The target is an MmcQ/YjbR family DNA-binding protein from Alphaproteobacteria.

Target sequence: MTPVEIETFAMALPDATKITLWRRQDVYKVRGKVFAICETDSLSFKATGIAYAVLVQDGPGRPAPGFVPGHWVNMPLSEVAPDDAADWIATSYRLAAAGLSKTARAELGIG

Starting minibinder sequence: MPEMSEEEFERKAEEFLRENPDLRPLKGEEDRPALRSYLELAEQLDDEEDREGIKNFLKEAVRRARERAQ

A model of the two together, with the target as the first chain:
Amino acid sequence: MTPVEIETFAMALPDATKITLWRRQDVYKVRGKVFAICETDSLSFKATGIAYAVLVQDGPGRPAPGFVPGHWVNMPLSEVAPDDAADWIATSYRLAAAGLSKTARAELGIG
Amino acid sequence: MPEMSEEEFERKAEEFLRENPDLRPLKGEEDRPALRSYLELAEQLDDEEDREGIKNFLKEAVRRARERAQ
Repeated sequence: MTPVEIETFAMALPDATKITLWRRQDVYKVRGKVFAICETDSLSFKATGIAYAVLVQDGPGRPAPGFVPGHWVNMPLSEVAPDDAADWIATSYRLAAAGLSKTARAELGIG
Repeated sequence: MPEMSEEEFERKAEEFLRENPDLRPLKGEEDRPALRSYLELAEQLDDEEDREGIKNFLKEAVRRARERAQ
């Protein structure tokens, strides 16, 4: 996968916005919640406990730097297939959006 | 047009870099837009965990880049 392919996917989600930080660190958020971070060669995202265990303990994933271990996975883009990226980013978005107010969740398409 | 004024950015940037010396390499003119983007992002985030995580993520990226340059 490439960062451009990741961007296409992340920005298709409702109200997703991007802020590019140092070099090419693209931070994707919904309202006030971060759901993905894409660097030149890696993708970071929130995972369920089962997905984290599968990806980090049994796979090529590692704990995302700077975040509490057990929640955020950092995957090398060389290990990311498009269907997997689709699932991981969508799941991370839903986990992030669950932390929004009831009104905000309704605005994003629950209404 | 709703971006930080230059004066506001300079004030916030100085305070931030005083509190986060690991990120002082972002003080350079080439990295100034990235520092502005981070400070604006931090104001938009609702969760302290997200703010701290992104800050530490940035610190690690800067550290890794400095190690490669040596």

All structures and binding outcomes described here are computed predictions, with no experimental measurement behind them.

The first design applies S37F/D46Q/A61I to the starting binder, in which S37 lies at the edge of target I19, T20 and L21, D46 makes a backbone-to-backbone hydrogen bond with target G32, and A61 rests against target W22. The calculation strongly disfavors the combination. No reliable complex emerges, so the harm cannot be traced to any one of the three larger side chains, and the starting sequence remains the running best.

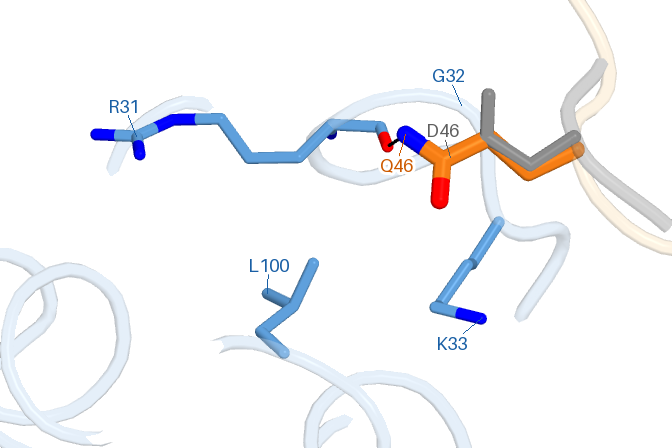
Binder change D46Q beside target R31, G32, K33 and L100, with the old side chain in gray, the new one in orange and target residues in blue. Each close-up shows one of several predicted models, with close polar atoms joined by dashes; the text goes by what most predictions agree on, which may be fewer bonds.

A61F, taken alone, replaces the alanine lying against target W22 with an aromatic residue. It is predicted to be neutral and is not kept. F61 also meets W22, and binder E49 gains a hydrogen bond to the backbone of target V68. However, binder L26 and D31 leave W22 and binder I54 leaves target V34, so gains and losses may cancel.

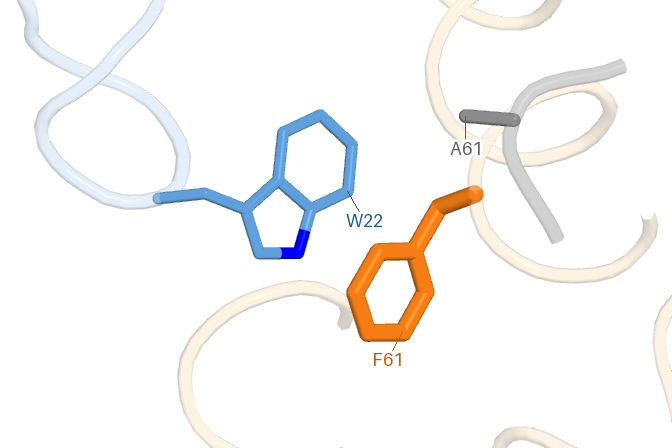
A61F beside target W22, with the old binder laid onto the new pose.

F57M alters a residue of binder helix 3 whose ring spans target Q25, I37, E39, P65 and F67. Predicted binding is essentially unchanged, and the running best stands. Methionine retains only Q25 and I37, while binder I54 loses target V34. The wider reach of phenylalanine apparently brings little net advantage in this background.

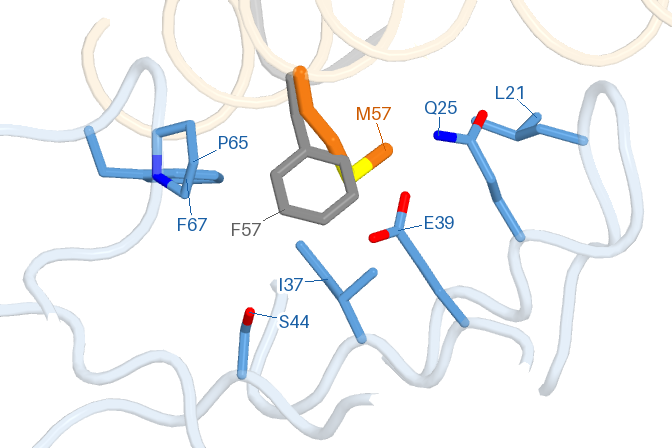
F57M among target Q25, I37, E39, P65 and F67.

The next design carries L45I/D47W/G53F/E60M. In the binder loop before helix 3, L45 contacts target V34 and D47 brushes target G32 and K33; within the helix, G53 grazes target G66 and F67, and E60 lies against target P65. The design underperforms badly in silico and cannot be placed on the target with confidence. A ring in place of glycine may crowd the target loop, although that change is not tested alone.

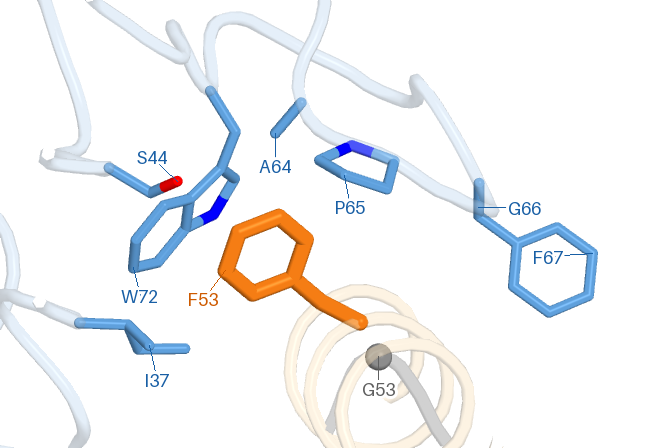
G53F near target P65, G66, F67 and W72.

Q44W/L45R/F57W replaces the glutamine that hydrogen-bonds to target K29, the leucine on target V34 and the phenylalanine over target I37, P65 and F67. This variant is predicted to bind far more weakly, and its position is unresolved. Losing a polar partner, placing a charge against valine and adding two bulky indoles are all plausible causes.

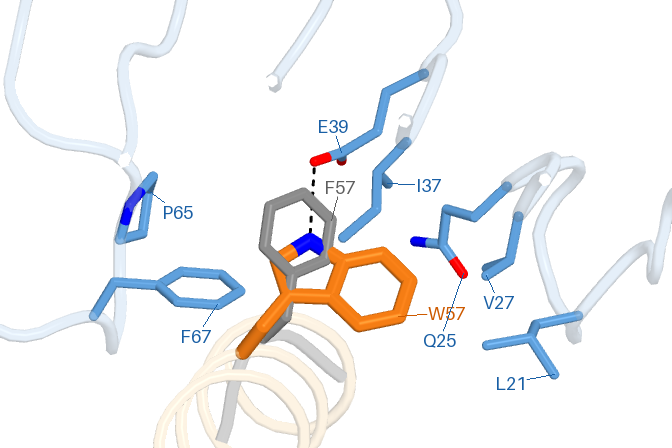
F57W with target Q25, I37, P65 and F67.

In D46S/F57M/L58F, the binder residues changed are the aspartate paired with target G32, the phenylalanine reaching from target Q25 to F67, and the helix 3 leucine on target W22. The design outperforms the start in silico and becomes the running best. S46 keeps the backbone pairing and adds a hydrogen bond to the G32 backbone, M57 contacts target Q25 and I37, and F58 reaches target L21 as well as W22. The salt bridge from binder R64 to target E39 is lost. Since F57M alone is neutral, the gain probably involves the serine bond, the broader hydrophobic contact of F58, or both.

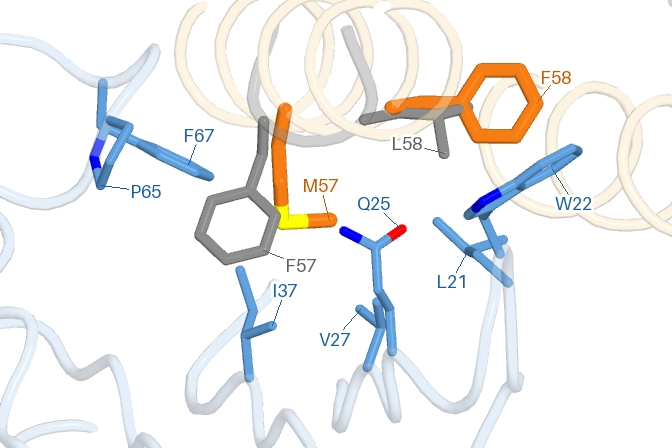
F57M and L58F with target L21, W22, Q25 and I37.

From this new base, D22E/L23F/E29P/F58L changes three loop residues that have no persistent target contact, together with the phenylalanine on target L21 and W22. The set is predicted to be deleterious. L58 only skims target L21 and Q25, and binder D31 and A61 both lose W22. This is consistent with a useful role for the ring at position 58, though the loop changes may contribute.

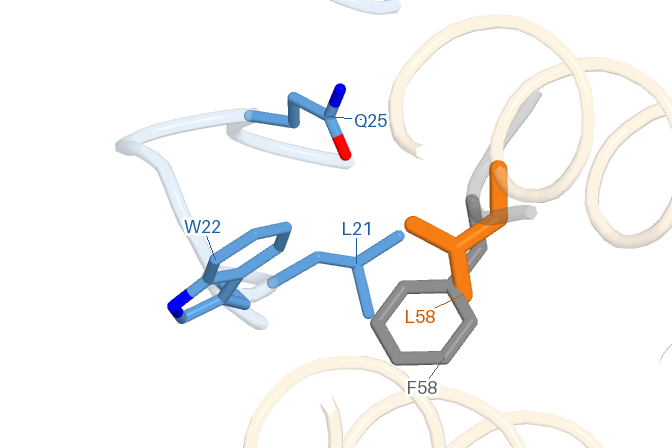
F58L beside target L21, W22 and Q25.

S37E puts an acidic residue in binder helix 2, where serine makes only glancing contact with target I19, T20 and L21. The calculation disfavors it. Glutamate remains marginal to I19 and L21, while binder D31 loses target W22 and binder I54 loses target F67. A carboxylate probably gains too little beside these aliphatic side chains to repay any loss of hydration.

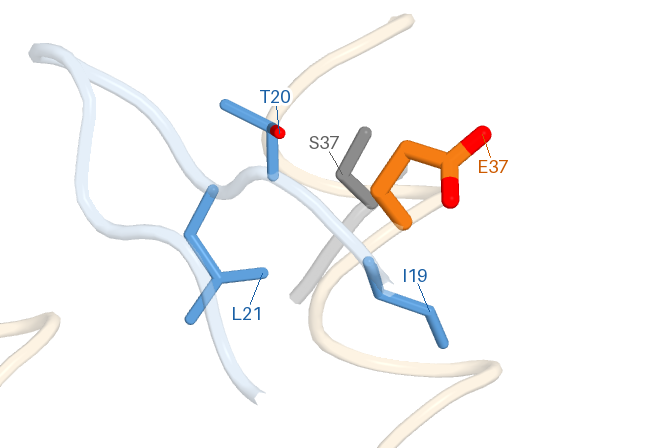
S37E alongside target I19, T20 and L21.

S37L/Q44N/M57H changes the same serine, the glutamine bonded to target K29 and the methionine against target Q25 and I37. Much weaker binding is predicted, with no dependable model of the complex. Asparagine may be too short to reach K29, and histidine may suit I37 poorly, but neither effect can be separated from that of the leucine.

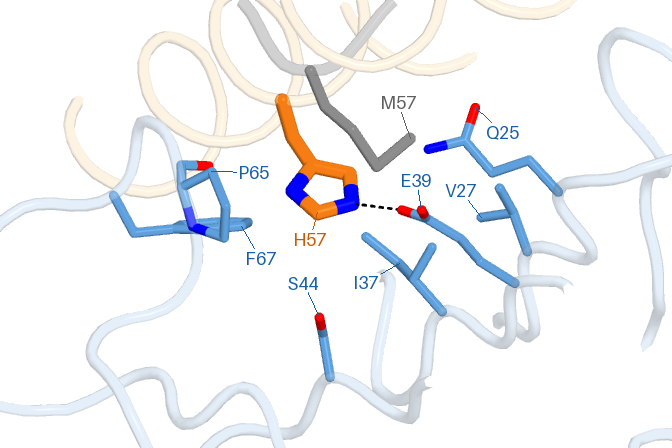
M57H among target Q25, V27, I37 and F67.

Another design combines S37V/Q44D/E49W/N56Q. Besides S37 near the target strand and Q44 on target K29, it involves binder E49, which grazes target F67, V68 and H71, and binder N56, which hydrogen-bonds to the backbone of target G66. Together the changes are predicted to be very harmful. The binder finds no well-defined placement, leaving no contacts from which to identify the cause.

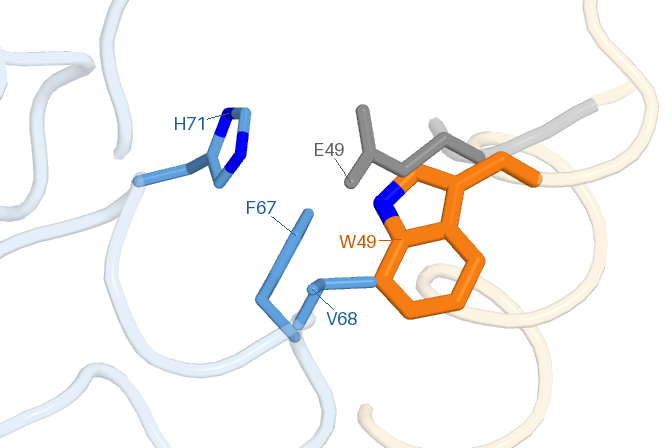
E49W near target F67, V68 and H71, with the variant laid onto the earlier design's pose.

A61F is now made in the presence of S46, M57 and F58, again replacing an alanine that touches target W22. The calculation neither favors nor disfavors it, and it is not retained. F61 contacts target W22 and R23, and binder Y38 joins it on W22, but binder L26 and D31 leave that tryptophan and binder I54 leaves target V27. The binder seems to trade one set of contacts for another of similar worth.

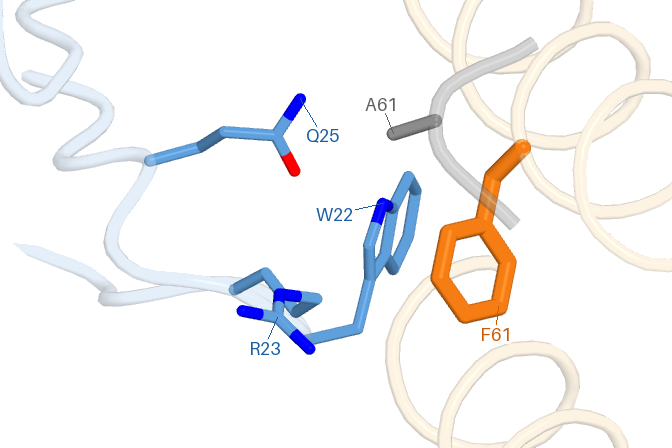
A61F with target W22, R23 and Q25.

L41W enlarges a helix 2 leucine that lies across target strand residues I19, L21, V27 and K29. The design underperforms the running best in silico. Tryptophan keeps I19, V27 and K29 but loses L21, which suggests that its rigid ring fits this surface less well and that extra volume here brings no extra reach.

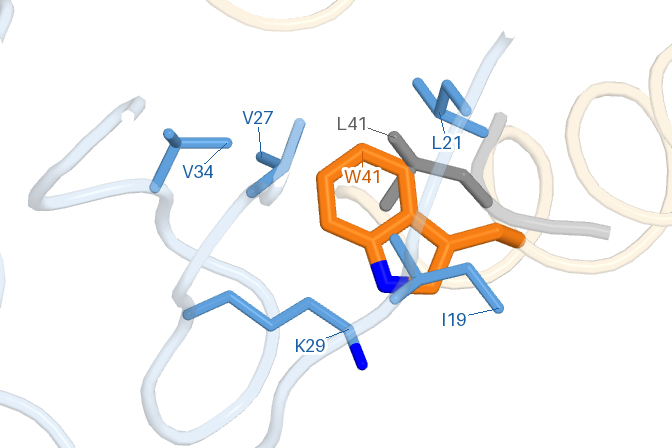
L41W over target I19, L21, V27 and K29.

E49F is a single change to the helix 3 glutamate at the fringe of target F67, V68 and H71. It is strongly disfavored by the calculation, and no trustworthy binding mode remains. The slight contacts of E49 do not explain so large an effect. Its charge may matter, or there may be no room for a ring despite the nonpolar neighbors.

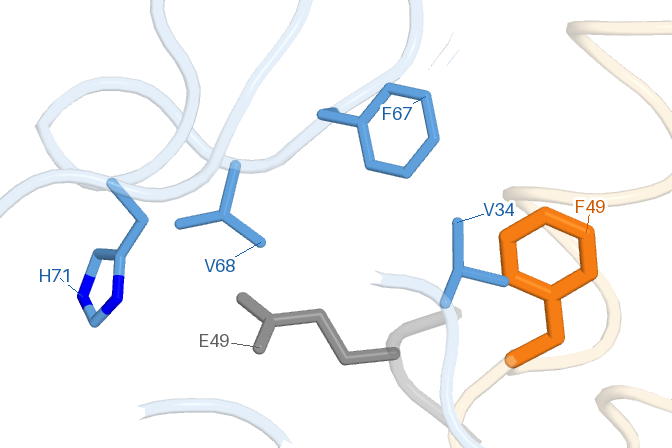
E49F near target V34, F67, V68 and H71, with the variant laid onto the earlier design's pose.

M4L/L17E/L41A/A61F alters two binder residues without lasting target contacts, the leucine on target I19, L21, V27 and K29, and the alanine on target W22. This design is predicted to bind more tightly, and all four changes pass into the running best. A41 touches only I19, while F61 meets target W22 and R23. Binder S37 and Y38 now lie against W22, and S37 hydrogen-bonds to its backbone. In exchange, binder L26 and D31 leave W22 and binder Q44 loses its hydrogen bond to K29. A smaller residue at 41 may let helix 2 settle toward the tryptophan. A61F alone is neutral, so the gain appears to need at least one of the other changes, none of which is isolated.

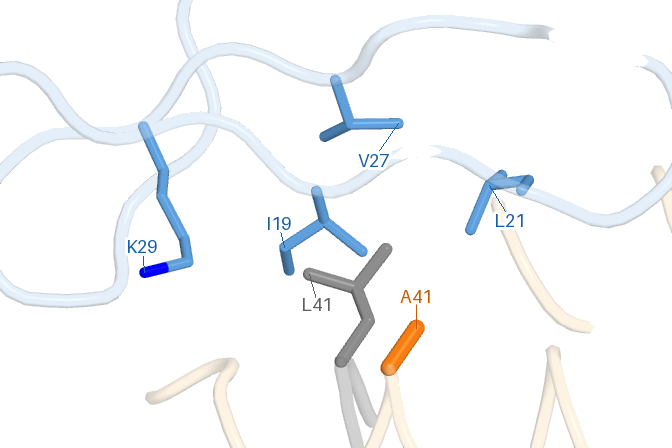
L41A over target I19, L21, V27 and K29.

M1S changes the binder's amino-terminal residue, which has no stable contact with the target. It is predicted to be beneficial and joins the running best. Serine makes no stable contact either, so the interface offers no explanation for the improvement.

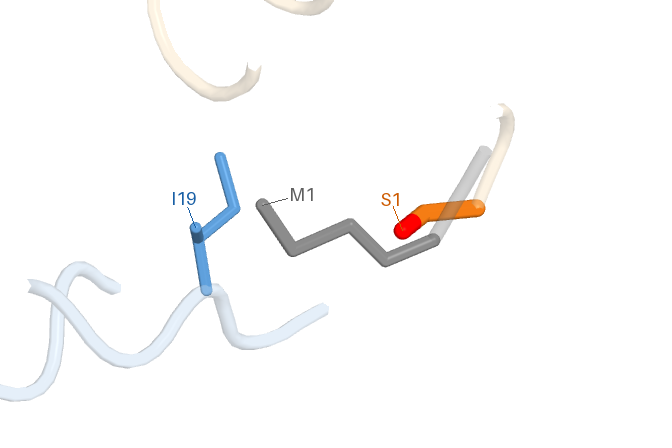
M1S shown with target I19.

E49F/D50L/N56L replaces three polar residues of helix 3. In the running best, E49 brushes target F67 and H71, and N56 hydrogen-bonds to the backbone of target G66. D50 lies against target V34, bonds to its backbone and forms a salt bridge with target K46. The design underperforms by a wide margin in silico, giving no reliable complex. Leucine side chains cannot form these polar interactions, but E49F is already very harmful alone in an earlier background and could account for the result.

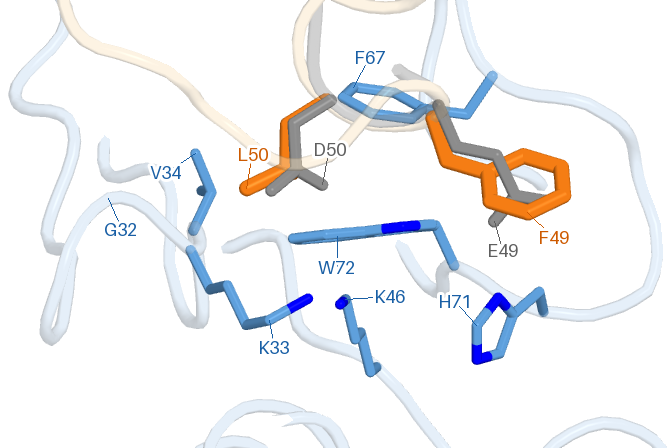
D50L and E49F near target V34, K46, F67 and H71, with the variant laid onto the earlier design's pose.

M57F restores the starting residue at a position where methionine now contacts target W22 and Q25. The reversion is predicted to be highly deleterious. The ring lies instead on target I37, E39, P65 and F67. Elsewhere, binder S37 loses its packing against W22, binder I54 leaves target L21, and binder S46 loses a hydrogen bond to the backbone of target R31. Because the two residues perform alike in the starting design, the preference appears to depend on context: phenylalanine may pull the binder out of the arrangement that the intervening changes support.

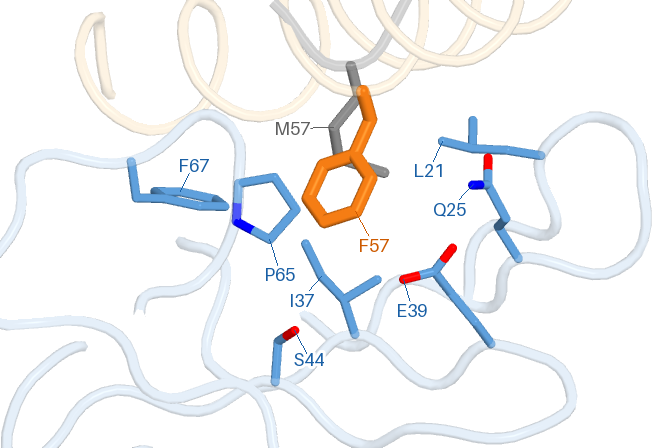
M57F among target Q25, I37, E39, P65 and F67.

D47A/D50L/M57W replaces the aspartates that form salt bridges with target K33 and K46, respectively, along with the methionine on target W22 and Q25. The calculation heavily disfavors this design and cannot settle on a bound geometry. The removal of both charge pairs and the bulk of tryptophan are each credible reasons.

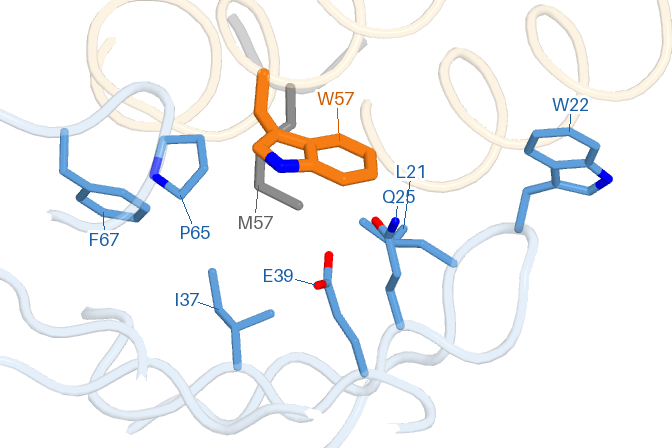
M57W with target W22, Q25, I37 and F67.

A41Y/D50L/F58I changes the alanine on target I19, the aspartate engaging target V34 and K46, and the phenylalanine on target W22. Binding is predicted to be far weaker, again without a dependable structure. Earlier designs cast suspicion on a large ring at 41, leucine at 50 and loss of the ring at 58, but their shares here are unknown.

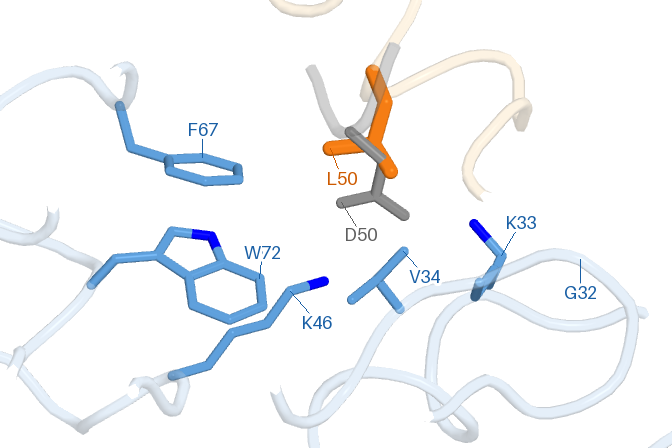
D50L near target K33, V34 and K46, with the variant laid onto the earlier design's pose.

The best design overall is the one obtained with M1S. It carries M1S/M4L/L17E/L41A/D46S/F57M/L58F/A61F and is predicted to bind far more tightly than the start, through a confidently modelled interface.

Its sequence is: SPELSEEEFERKAEEFERENPDLRPLKGEEDRPALRSYLEAAEQLSDEEDREGIKNMFKEFVRRARERAQ

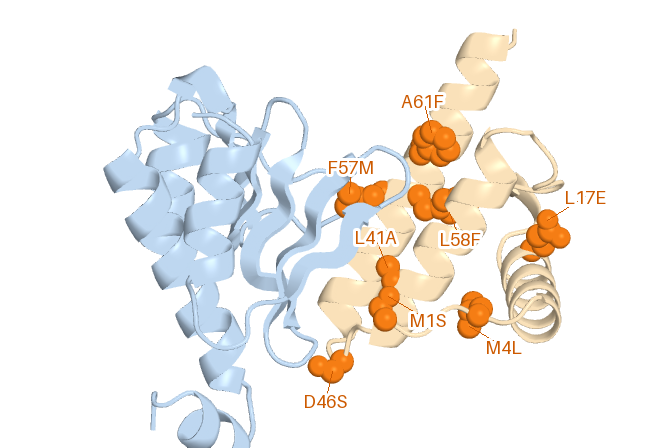
The whole final complex, with the target in pale blue, the binder in pale orange and side chains that differ from the start as orange spheres.

Taken together, the predictions favor a binder that surrounds target W22 from two helices. Helix 2 supplies A34, Y38 and a small hydrogen-bonding S37, while helix 3 supplies I54, a flexible M57 and the aromatic F58 and F61. The ring at 61 is neutral alone, and it enters the best design alongside a small alanine at 41, facing target I19. Polar contacts complete the interface: binder S46 bonds to the backbone of target R31 and G32, binder D47 pairs with target K33, binder D50 engages target K46 and the V34 backbone, and binder N56 bonds to the backbone of target G66.

Single changes argue against glutamate at binder position 37, tryptophan at 41, phenylalanine at 49 and, once the packing around W22 is established, phenylalanine at 57. Replacing binder Q44, D47, D50 or N56, or enlarging G53, is disfavored only in combined changes, so those cautions are less certain. In general, the calculations prefer hydrophobic bulk gathered around target W22, small side chains at binder positions 37 and 41, and polar or acidic residues facing the target's exposed backbone and lysines.